The target is a GLPGLI family protein from Elizabethkingia, or possibly one domain of it, and the binder is a 69-residue minibinder.

Target sequence: MRKLIFILILSLFYSVKAQKNPVYRYVNISGHQGMTDEGNFRMMGEQNYLVILKDFEKEFKKINNGYNDYYRMYNLIGSVKKLTLYVSLIPKELVSEEDKARKEYRIFGDKRTLEVSYNLKTKKISKPKPSMILYDI

Starting binder sequence: EDVYRIRPGPDAPPVDVRATLEEDSPTVVEFESDGKRYAAVYFDADPPVAIIFTEDGTVLTRQTIERVQ

Backbone model:
Amino acid sequence: MRKLIFILILSLFYSVKAQKNPVYRYVNISGHQGMTDEGNFRMMGEQNYLVILKDFEKEFKKINNGYNDYYRMYNLIGSVKKLTLYVSLIPKELVSEEDKARKEYRIFGDKRTLEVSYNLKTKKISKPKPSMILYDI
Amino acid sequence: EDVYRIRPGPDAPPVDVRATLEEDSPTVVEFESDGKRYAAVYFDADPPVAIIFTEDGTVLTRQTIERVQ
Repeated sequence: MRKLIFILILSLFYSVKAQKNPVYRYVNISGHQGMTDEGNFRMMGEQNYLVILKDFEKEFKKINNGYNDYYRMYNLIGSVKKLTLYVSLIPKELVSEEDKARKEYRIFGDKRTLEVSYNLKTKKISKPKPSMILYDI
Repeated sequence: EDVYRIRPGPDAPPVDVRATLEEDSPTVVEFESDGKRYAAVYFDADPPVAIIFTEDGTVLTRQTIERVQ
């Protein structure tokens, strides 16, 4: 009896987590193809979020010519202390031709994937570092 | 630098916040009201728009804002 209740509680916990997985939308920002959490558009408003993404790409172009051989995965974290745009840079060579044709750039983590963060207050972009973020299963 | 009046919520008094809005770029200003910290993200629209965030990341409001002379 106790083990069945415990398993049921764990199942409910995992189900709630799975139901909160982001829904991704294709975007093209200043010529850069990528995807972003649709929730970010609802949170900020369509045009406001586009302003944020374009502002990032303008600033990022100053660094290594904007990493042209990478798809983008954008995610805005909105809070007083973390008002930060996180951008995963996915090497285009990691995405199959079938997925490229579908505009589906999500991958299961790879060390060649990079991550930067853009602080909206300071306008500073972090140094790119390797990332193994898993995007949606 | 201008002053903009914003409302953090329906039961909170208005707060005057200093900001310089930039075309095609968000402006972020942190402020305090009733012992709580907020961040306003301003967009140079016509009329200007602010989005107010709490410490836990909840969006309180999206509002057009009024420049206070």

The site on the target combines a helical face, including M43, M44, Q47, N48, V51, I52 and D55, with strand and loop residues such as G78, V80, L83, L120, K121 and K123. The binder meets it with several strands and their connecting loops. Structures and outcomes are computed, not measured, and each change in binding reflects how a model rates the variant's interface. Every trial makes replacements in the binder and is compared with the reference, the best design up to that point.

## Trial 1: I51V

Binder I51, on strand 5, lies against target M44 and N48. Shortening it to valine is predicted to boost binding, and the variant becomes the reference. The valine keeps only the M44 contact, while binder R62 also settles against M44. Removing one carbon may let the sheet sit more closely on the helix.

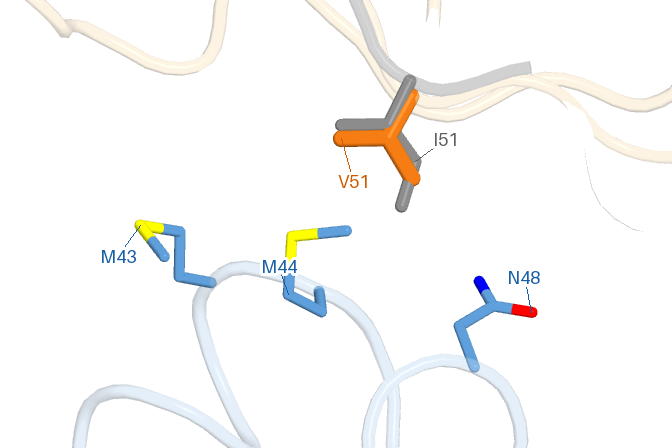
I51V beside target M43, M44 and N48, with the old side chain gray, the new one orange and target residues blue. In every panel, a dashed line is a polar contact in that particular model; only those that persist from model to model count as bonds in the text.

## Trial 2: V51A

V51A further trims the binder side chain that rests on target M44. By the score, the variant is far inferior and is dropped. Alanine hardly reaches M44, although binder E55 gains contact with target V80. The position seems to need an intermediate size, enough to cover the methionine without crowding it.

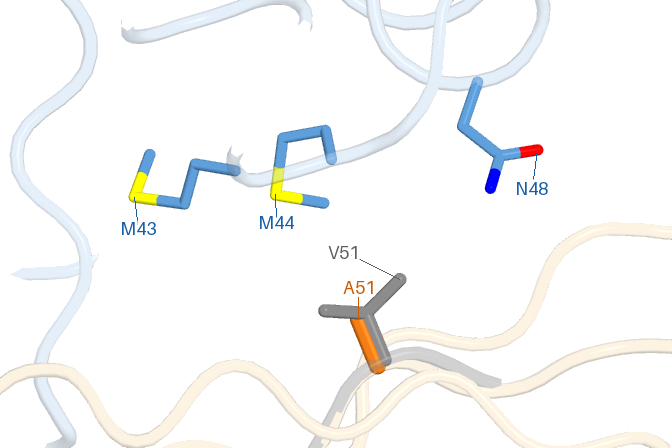
V51A with target M43, M44 and N48.

## Trial 3: Y38S

Binder Y38, on strand 4, only grazes target V80. Its replacement with serine is predicted to diminish binding sharply and is not kept. No reliable bound arrangement emerges. So slight a contact does not explain the loss, and the ring may instead support the binder's own fold.

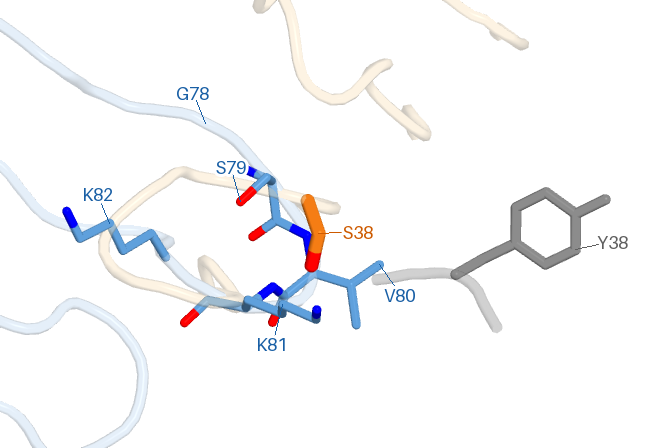
Y38S laid onto the earlier design's pose, near target G78, S79, V80, K81 and K82.

## Trial 4: P26K+E30Q

Binder P26, in a loop, rests on target I52 and D55, and its backbone hydrogen-bonds to target K123. Binder E30, on strand 3, touches target V80 and forms a salt bridge with K121. The double variant is far inferior by the score and is discarded. The model cannot place it with confidence. Lysine would loosen the loop and glutamine removes the bridging charge, but their effects cannot be separated here.

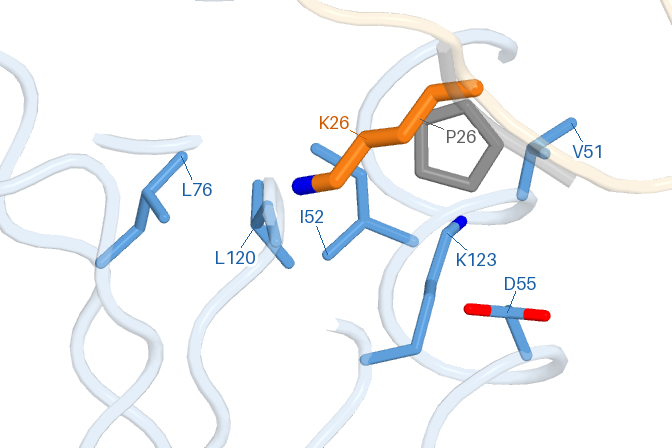
P26K laid onto the earlier design's pose, near target I52, D55, L120 and K123.

## Trial 5: A45L+V49T

Binder A45, in a loop, has no stable target contact, and V49, on strand 5, just brushes target N48. Together the replacements are predicted to boost binding, and both enter the reference. Leucine reaches target Q47 and the threonine hydrogen-bonds to N48, while binder F53 loses contact with target M43. Added packing and a polar partner for the asparagine could each contribute.

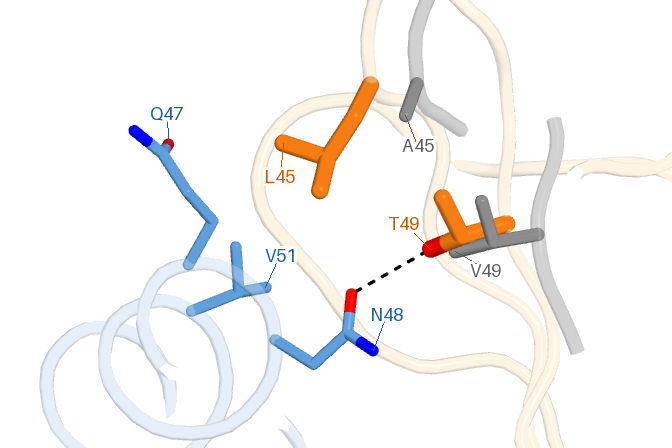
A45L+V49T with target Q47, N48 and V51.

## Trial 6: D24S

Binder D24 sits in a loop at the fringe of target V51, D55 and K58. Serine leaves predicted binding essentially unchanged, so the reference stands. Its contacts are just as faint, which suggests that the aspartate's charge contributes little.

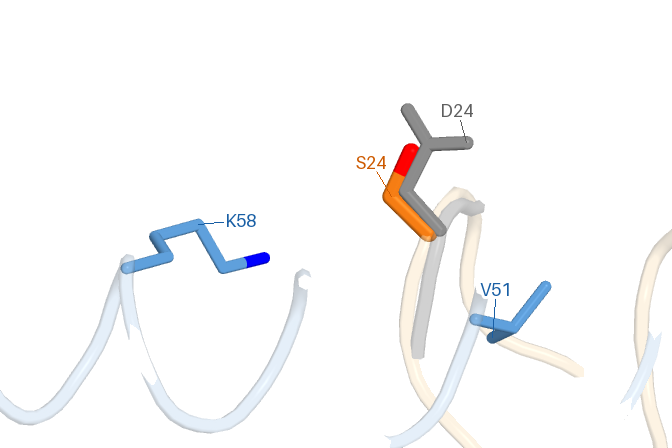
D24S with target V51 and K58.

## Trial 7: Y42M

Binder Y42, on strand 4, makes no lasting contact with the target. The methionine variant is superior by the score and becomes the reference. Methionine makes none either, but binder V41 now meets target M44, F53 regains target M43, and T54 makes a backbone hydrogen bond with target V80. The benefit is probably indirect, through a small adjustment of the sheet.

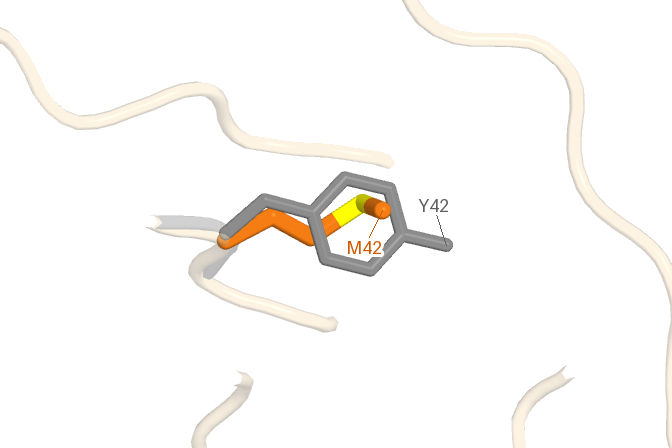
Y42M, with no target residue close enough to be drawn.

## Trial 8: V28D+T49L

Binder V28, on strand 3, nestles against target L83, L120 and K121, while T49 hydrogen-bonds to target N48. The pair is predicted to diminish binding greatly and is set aside. Its placement on the target is uncertain. A carboxylate against two leucines is a plausible cause, but leucine at 49 also removes a hydroxyl, and neither replacement is tested alone.

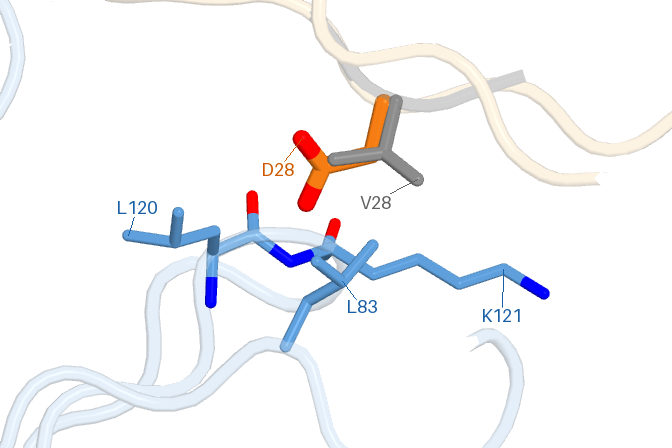
V28D laid onto the earlier design's pose, near target L83, L120 and K121.

## Trial 9: V59E

Binder V59, in a loop, leans on target M43. With glutamate, the design is level with the reference by the score and is not adopted. The M43 contact disappears, while binder E55 gains one with target K81. The valine's contact may be dispensable, or the two changes may offset each other.

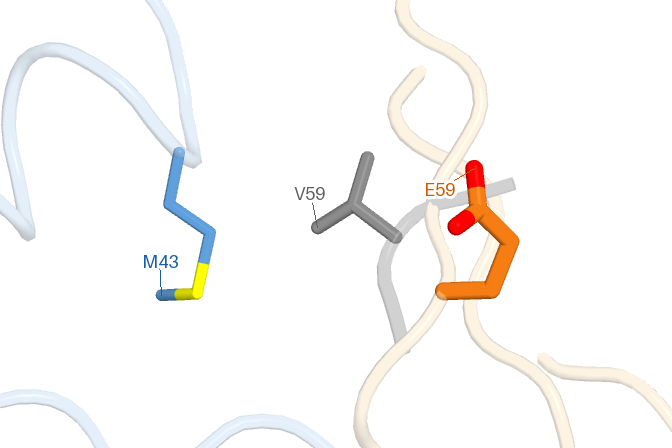
V59E with target M43.

## Trial 10: D24H

D24H puts a ring at the binder position that skirts target V51, D55 and K58. Predicted binding holds steady, and the reference is retained. Histidine engages these residues no more closely, probably because the position lies too far out.

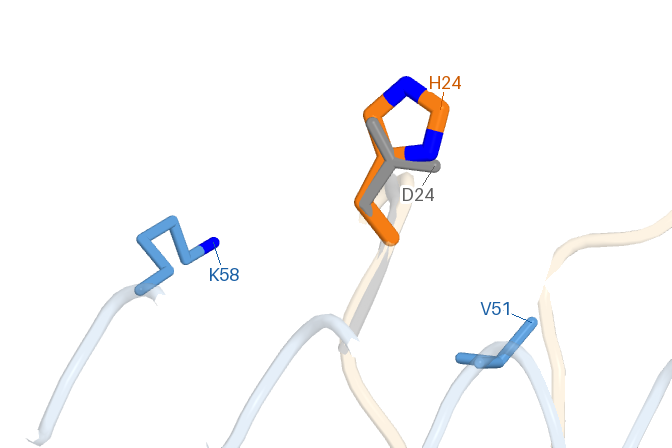
D24H with target V51 and K58.

## Trial 11: R37Y

Binder R37, on strand 4, makes only glancing contact with target V80. The score does not meaningfully separate the tyrosine variant from the reference, which stays. Tyrosine is equally marginal, and binder T54 loses its backbone hydrogen bond to V80. Neither that bond nor the arginine's charge appears decisive.

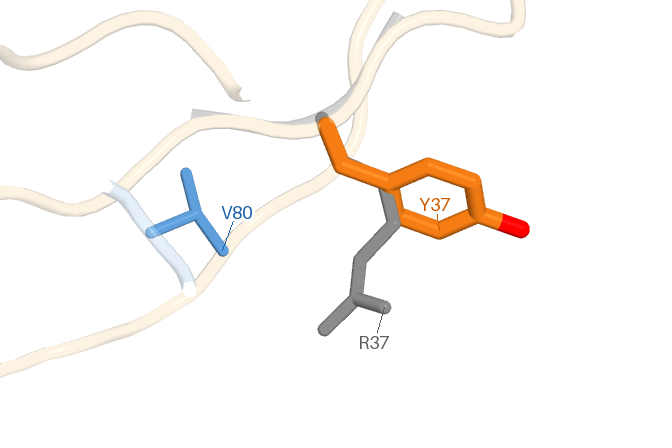
R37Y with target V80.

## Trial 12: D24Y+T49K

Binder D24 lies loosely beside target V51, D55 and K58, and T49 bonds to target N48. The combination is predicted to leave binding about the same and is not carried forward. Tyrosine remains peripheral, lysine hydrogen-bonds to target Q47 instead, and binder R62 loses contact with target G45. One polar contact on the helix may substitute for another.

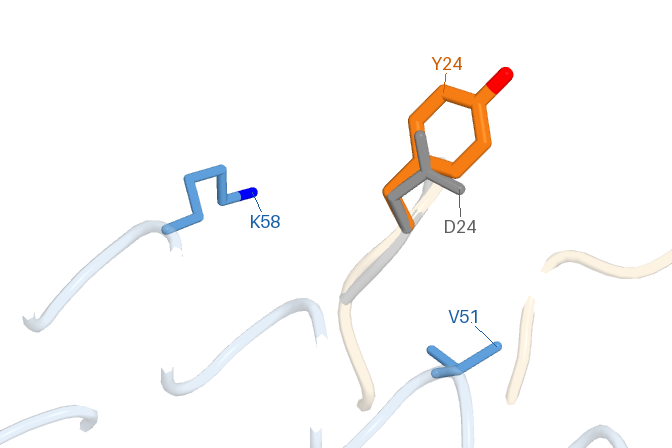
D24Y with target V51 and K58.

## Trial 13: D24K+F53Y

This trial pairs the peripheral binder D24 with F53, a strand 5 residue that spans target M43, M44, G78, S79 and L83. By the score the variant is comparable, and the reference is unchanged. Lysine adds no firm contact, while tyrosine keeps M44, G78 and L83 but loses the other two. The retained aromatic ring probably preserves the important packing.

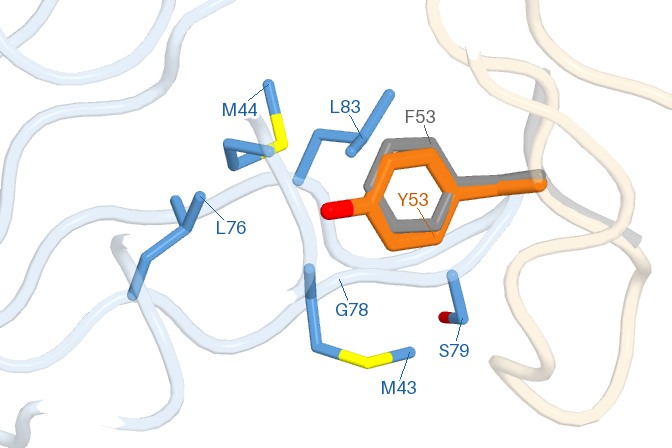
F53Y with target M43, M44, G78, S79 and L83.

## Trial 14: E55A

Binder E55, in a loop, lightly touches target S79, V80 and K81. Alanine has no appreciable effect on predicted binding and is not kept. It only grazes V80, and the contacts of binder F53 with target M43 and of binder T54 with the V80 backbone lapse. The glutamate seems to gain little from the nearby lysine.

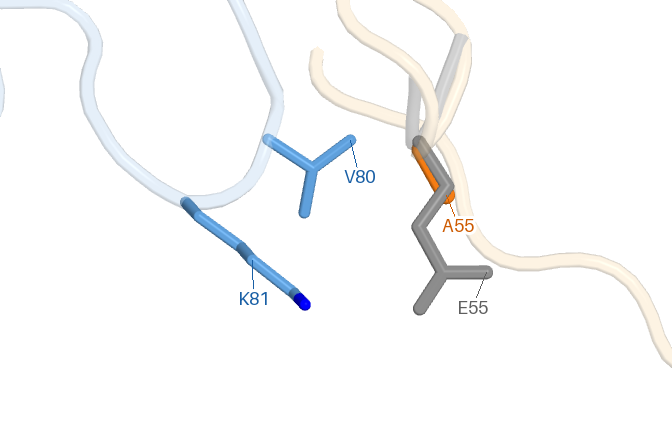
E55A with target V80 and K81.

## Trial 15: L45R

Binder L45 rests against target Q47. The arginine variant is on a par with the reference by the score and does not replace it. Arginine still lies along Q47 and hydrogen-bonds to its backbone and to target N48, while binder T49 loses its own bond to N48. The new bonds may merely compensate for the old one.

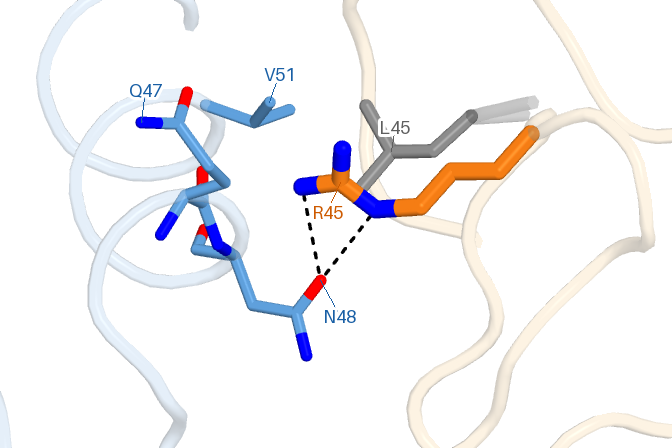
L45R with target Q47, N48 and V51.

## Trial 16: E30A+F53Y

Binder E30 touches target V80 and pairs with K121, while F53 covers the patch around target M44 and L83. These replacements are predicted to diminish binding and are dropped. Alanine makes no stable contact, tyrosine packs as in trial 13, and binder T54 loses its backbone bond to V80. Since F53Y was tolerated alongside D24K, the loss of the glutamate is the likelier cause, though it is not isolated.

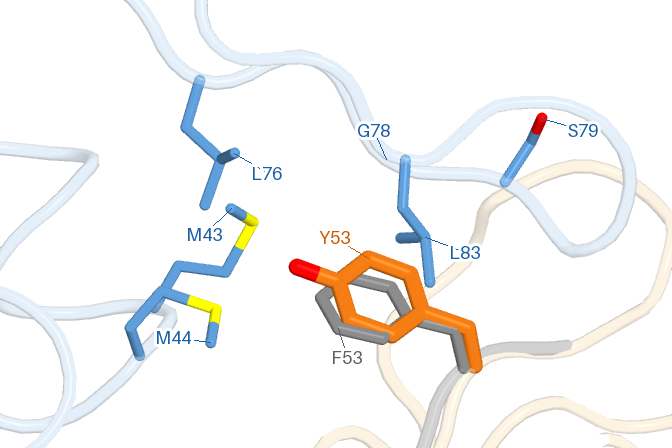
F53Y with target M43, M44, G78, S79 and L83.

## Trial 17: F53K

F53K replaces the binder ring that contacts target M43, M44, G78, S79 and L83. The result is inferior by the score, and phenylalanine stays. Lysine reaches only L83. Binder V28 and V41 also lose L83, and binder F43 loses M44. A flexible, charged chain apparently cannot hold this nonpolar cluster together as an aromatic ring does.

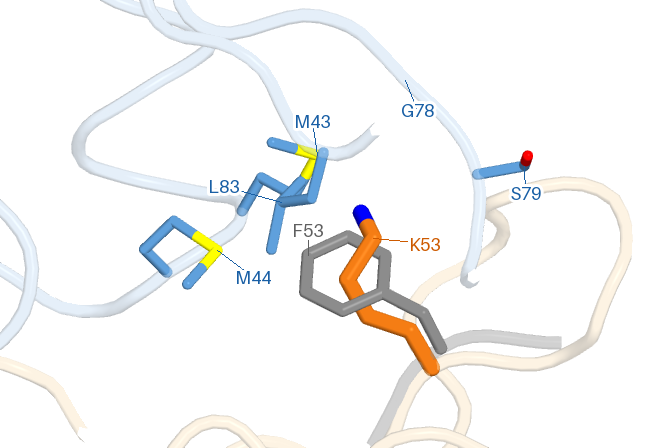
F53K with target M43, M44, G78, S79 and L83.

## Trial 18: P26D

Binder P26 sits against target I52 and D55, with its backbone bonded to K123. Aspartate is predicted to diminish binding severely and is not retained. The model finds no dependable way to seat the variant. The replacement probably sacrifices loop rigidity and nonpolar packing while bringing a like charge close to target D55.

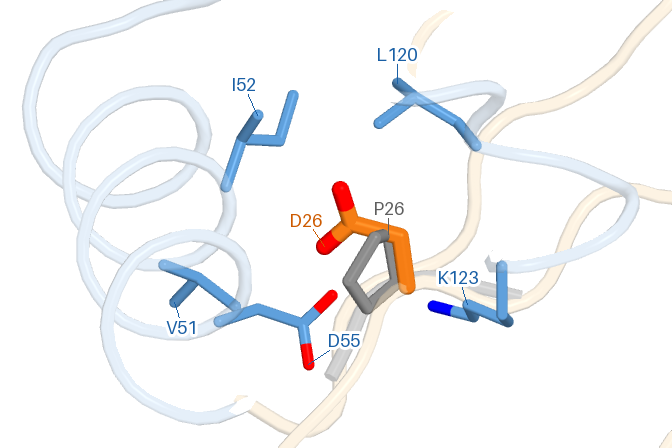
P26D laid onto the earlier design's pose, near target I52, D55, L120 and K123.

## Trial 19: F43W

Binder F43, on strand 4, lies across target M44, N48, V51 and I52. By the score tryptophan is inferior, so the reference stands. It touches the same four residues, but binder V41 loses target M44 and T49 loses its hydrogen bond to N48. The larger ring may push neighboring residues away from the helix.

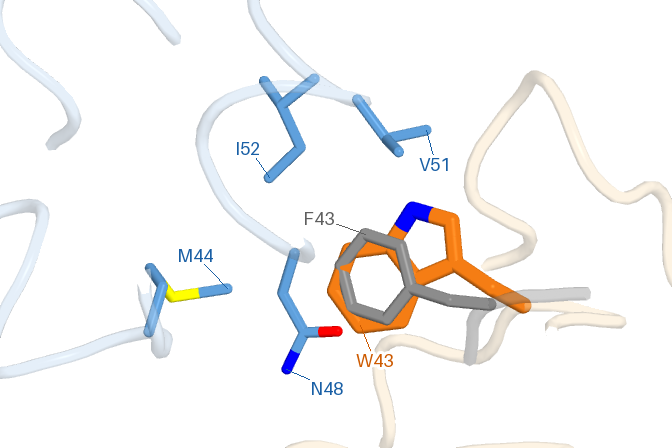
F43W with target M44, N48, V51 and I52.

## The resulting design

The best design carries Y42M+A45L+V49T+I51V. It is far superior to the starting design by the score, and its interface is predicted with confidence.

Final binder sequence: EDVYRIRPGPDAPPVDVRATLEEDSPTVVEFESDGKRYAAVMFDLDPPTAVIFTEDGTVLTRQTIERVQ

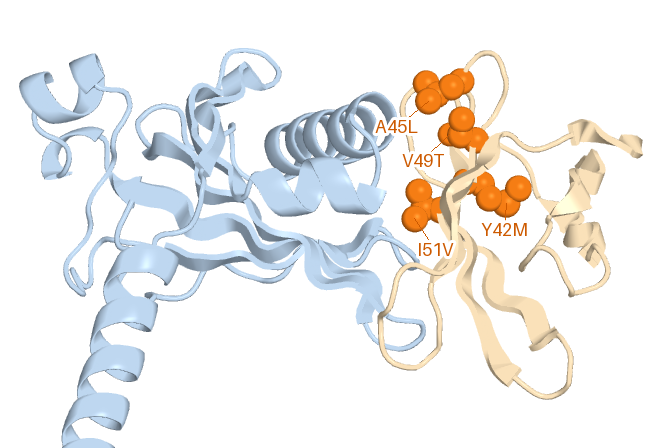
The whole final complex, with the target pale blue, the binder pale orange and the side chains that differ from the start as orange spheres.

## What the target asks of a binder

The predictions favor a closely fitted nonpolar center over target M44, I52 and L83. Binder position 43 does better with phenylalanine than tryptophan, and position 51 with valine than isoleucine or alanine. Position 53 suits an aromatic ring, and V41 and V28 complete the cover of target L83.

Around this center, the predictions favor proline at binder position 26 and, less directly, glutamate at 30 opposite target K121. Target Q47 and N48 are well served by a long side chain at 45 and a hydrogen-bonding one at 49. Tyrosine at 38 and methionine at 42 are preferred despite little or no target contact. Binder positions 24, 37, 55 and 59 tolerate the replacements tried, without predicted gain.

The changes to avoid, on these predictions, are aspartate at binder position 26, lysine at 53, serine at 38, tryptophan at 43 and alanine at 51. A charge at 28 is also suspect, although the evidence comes only from a double replacement.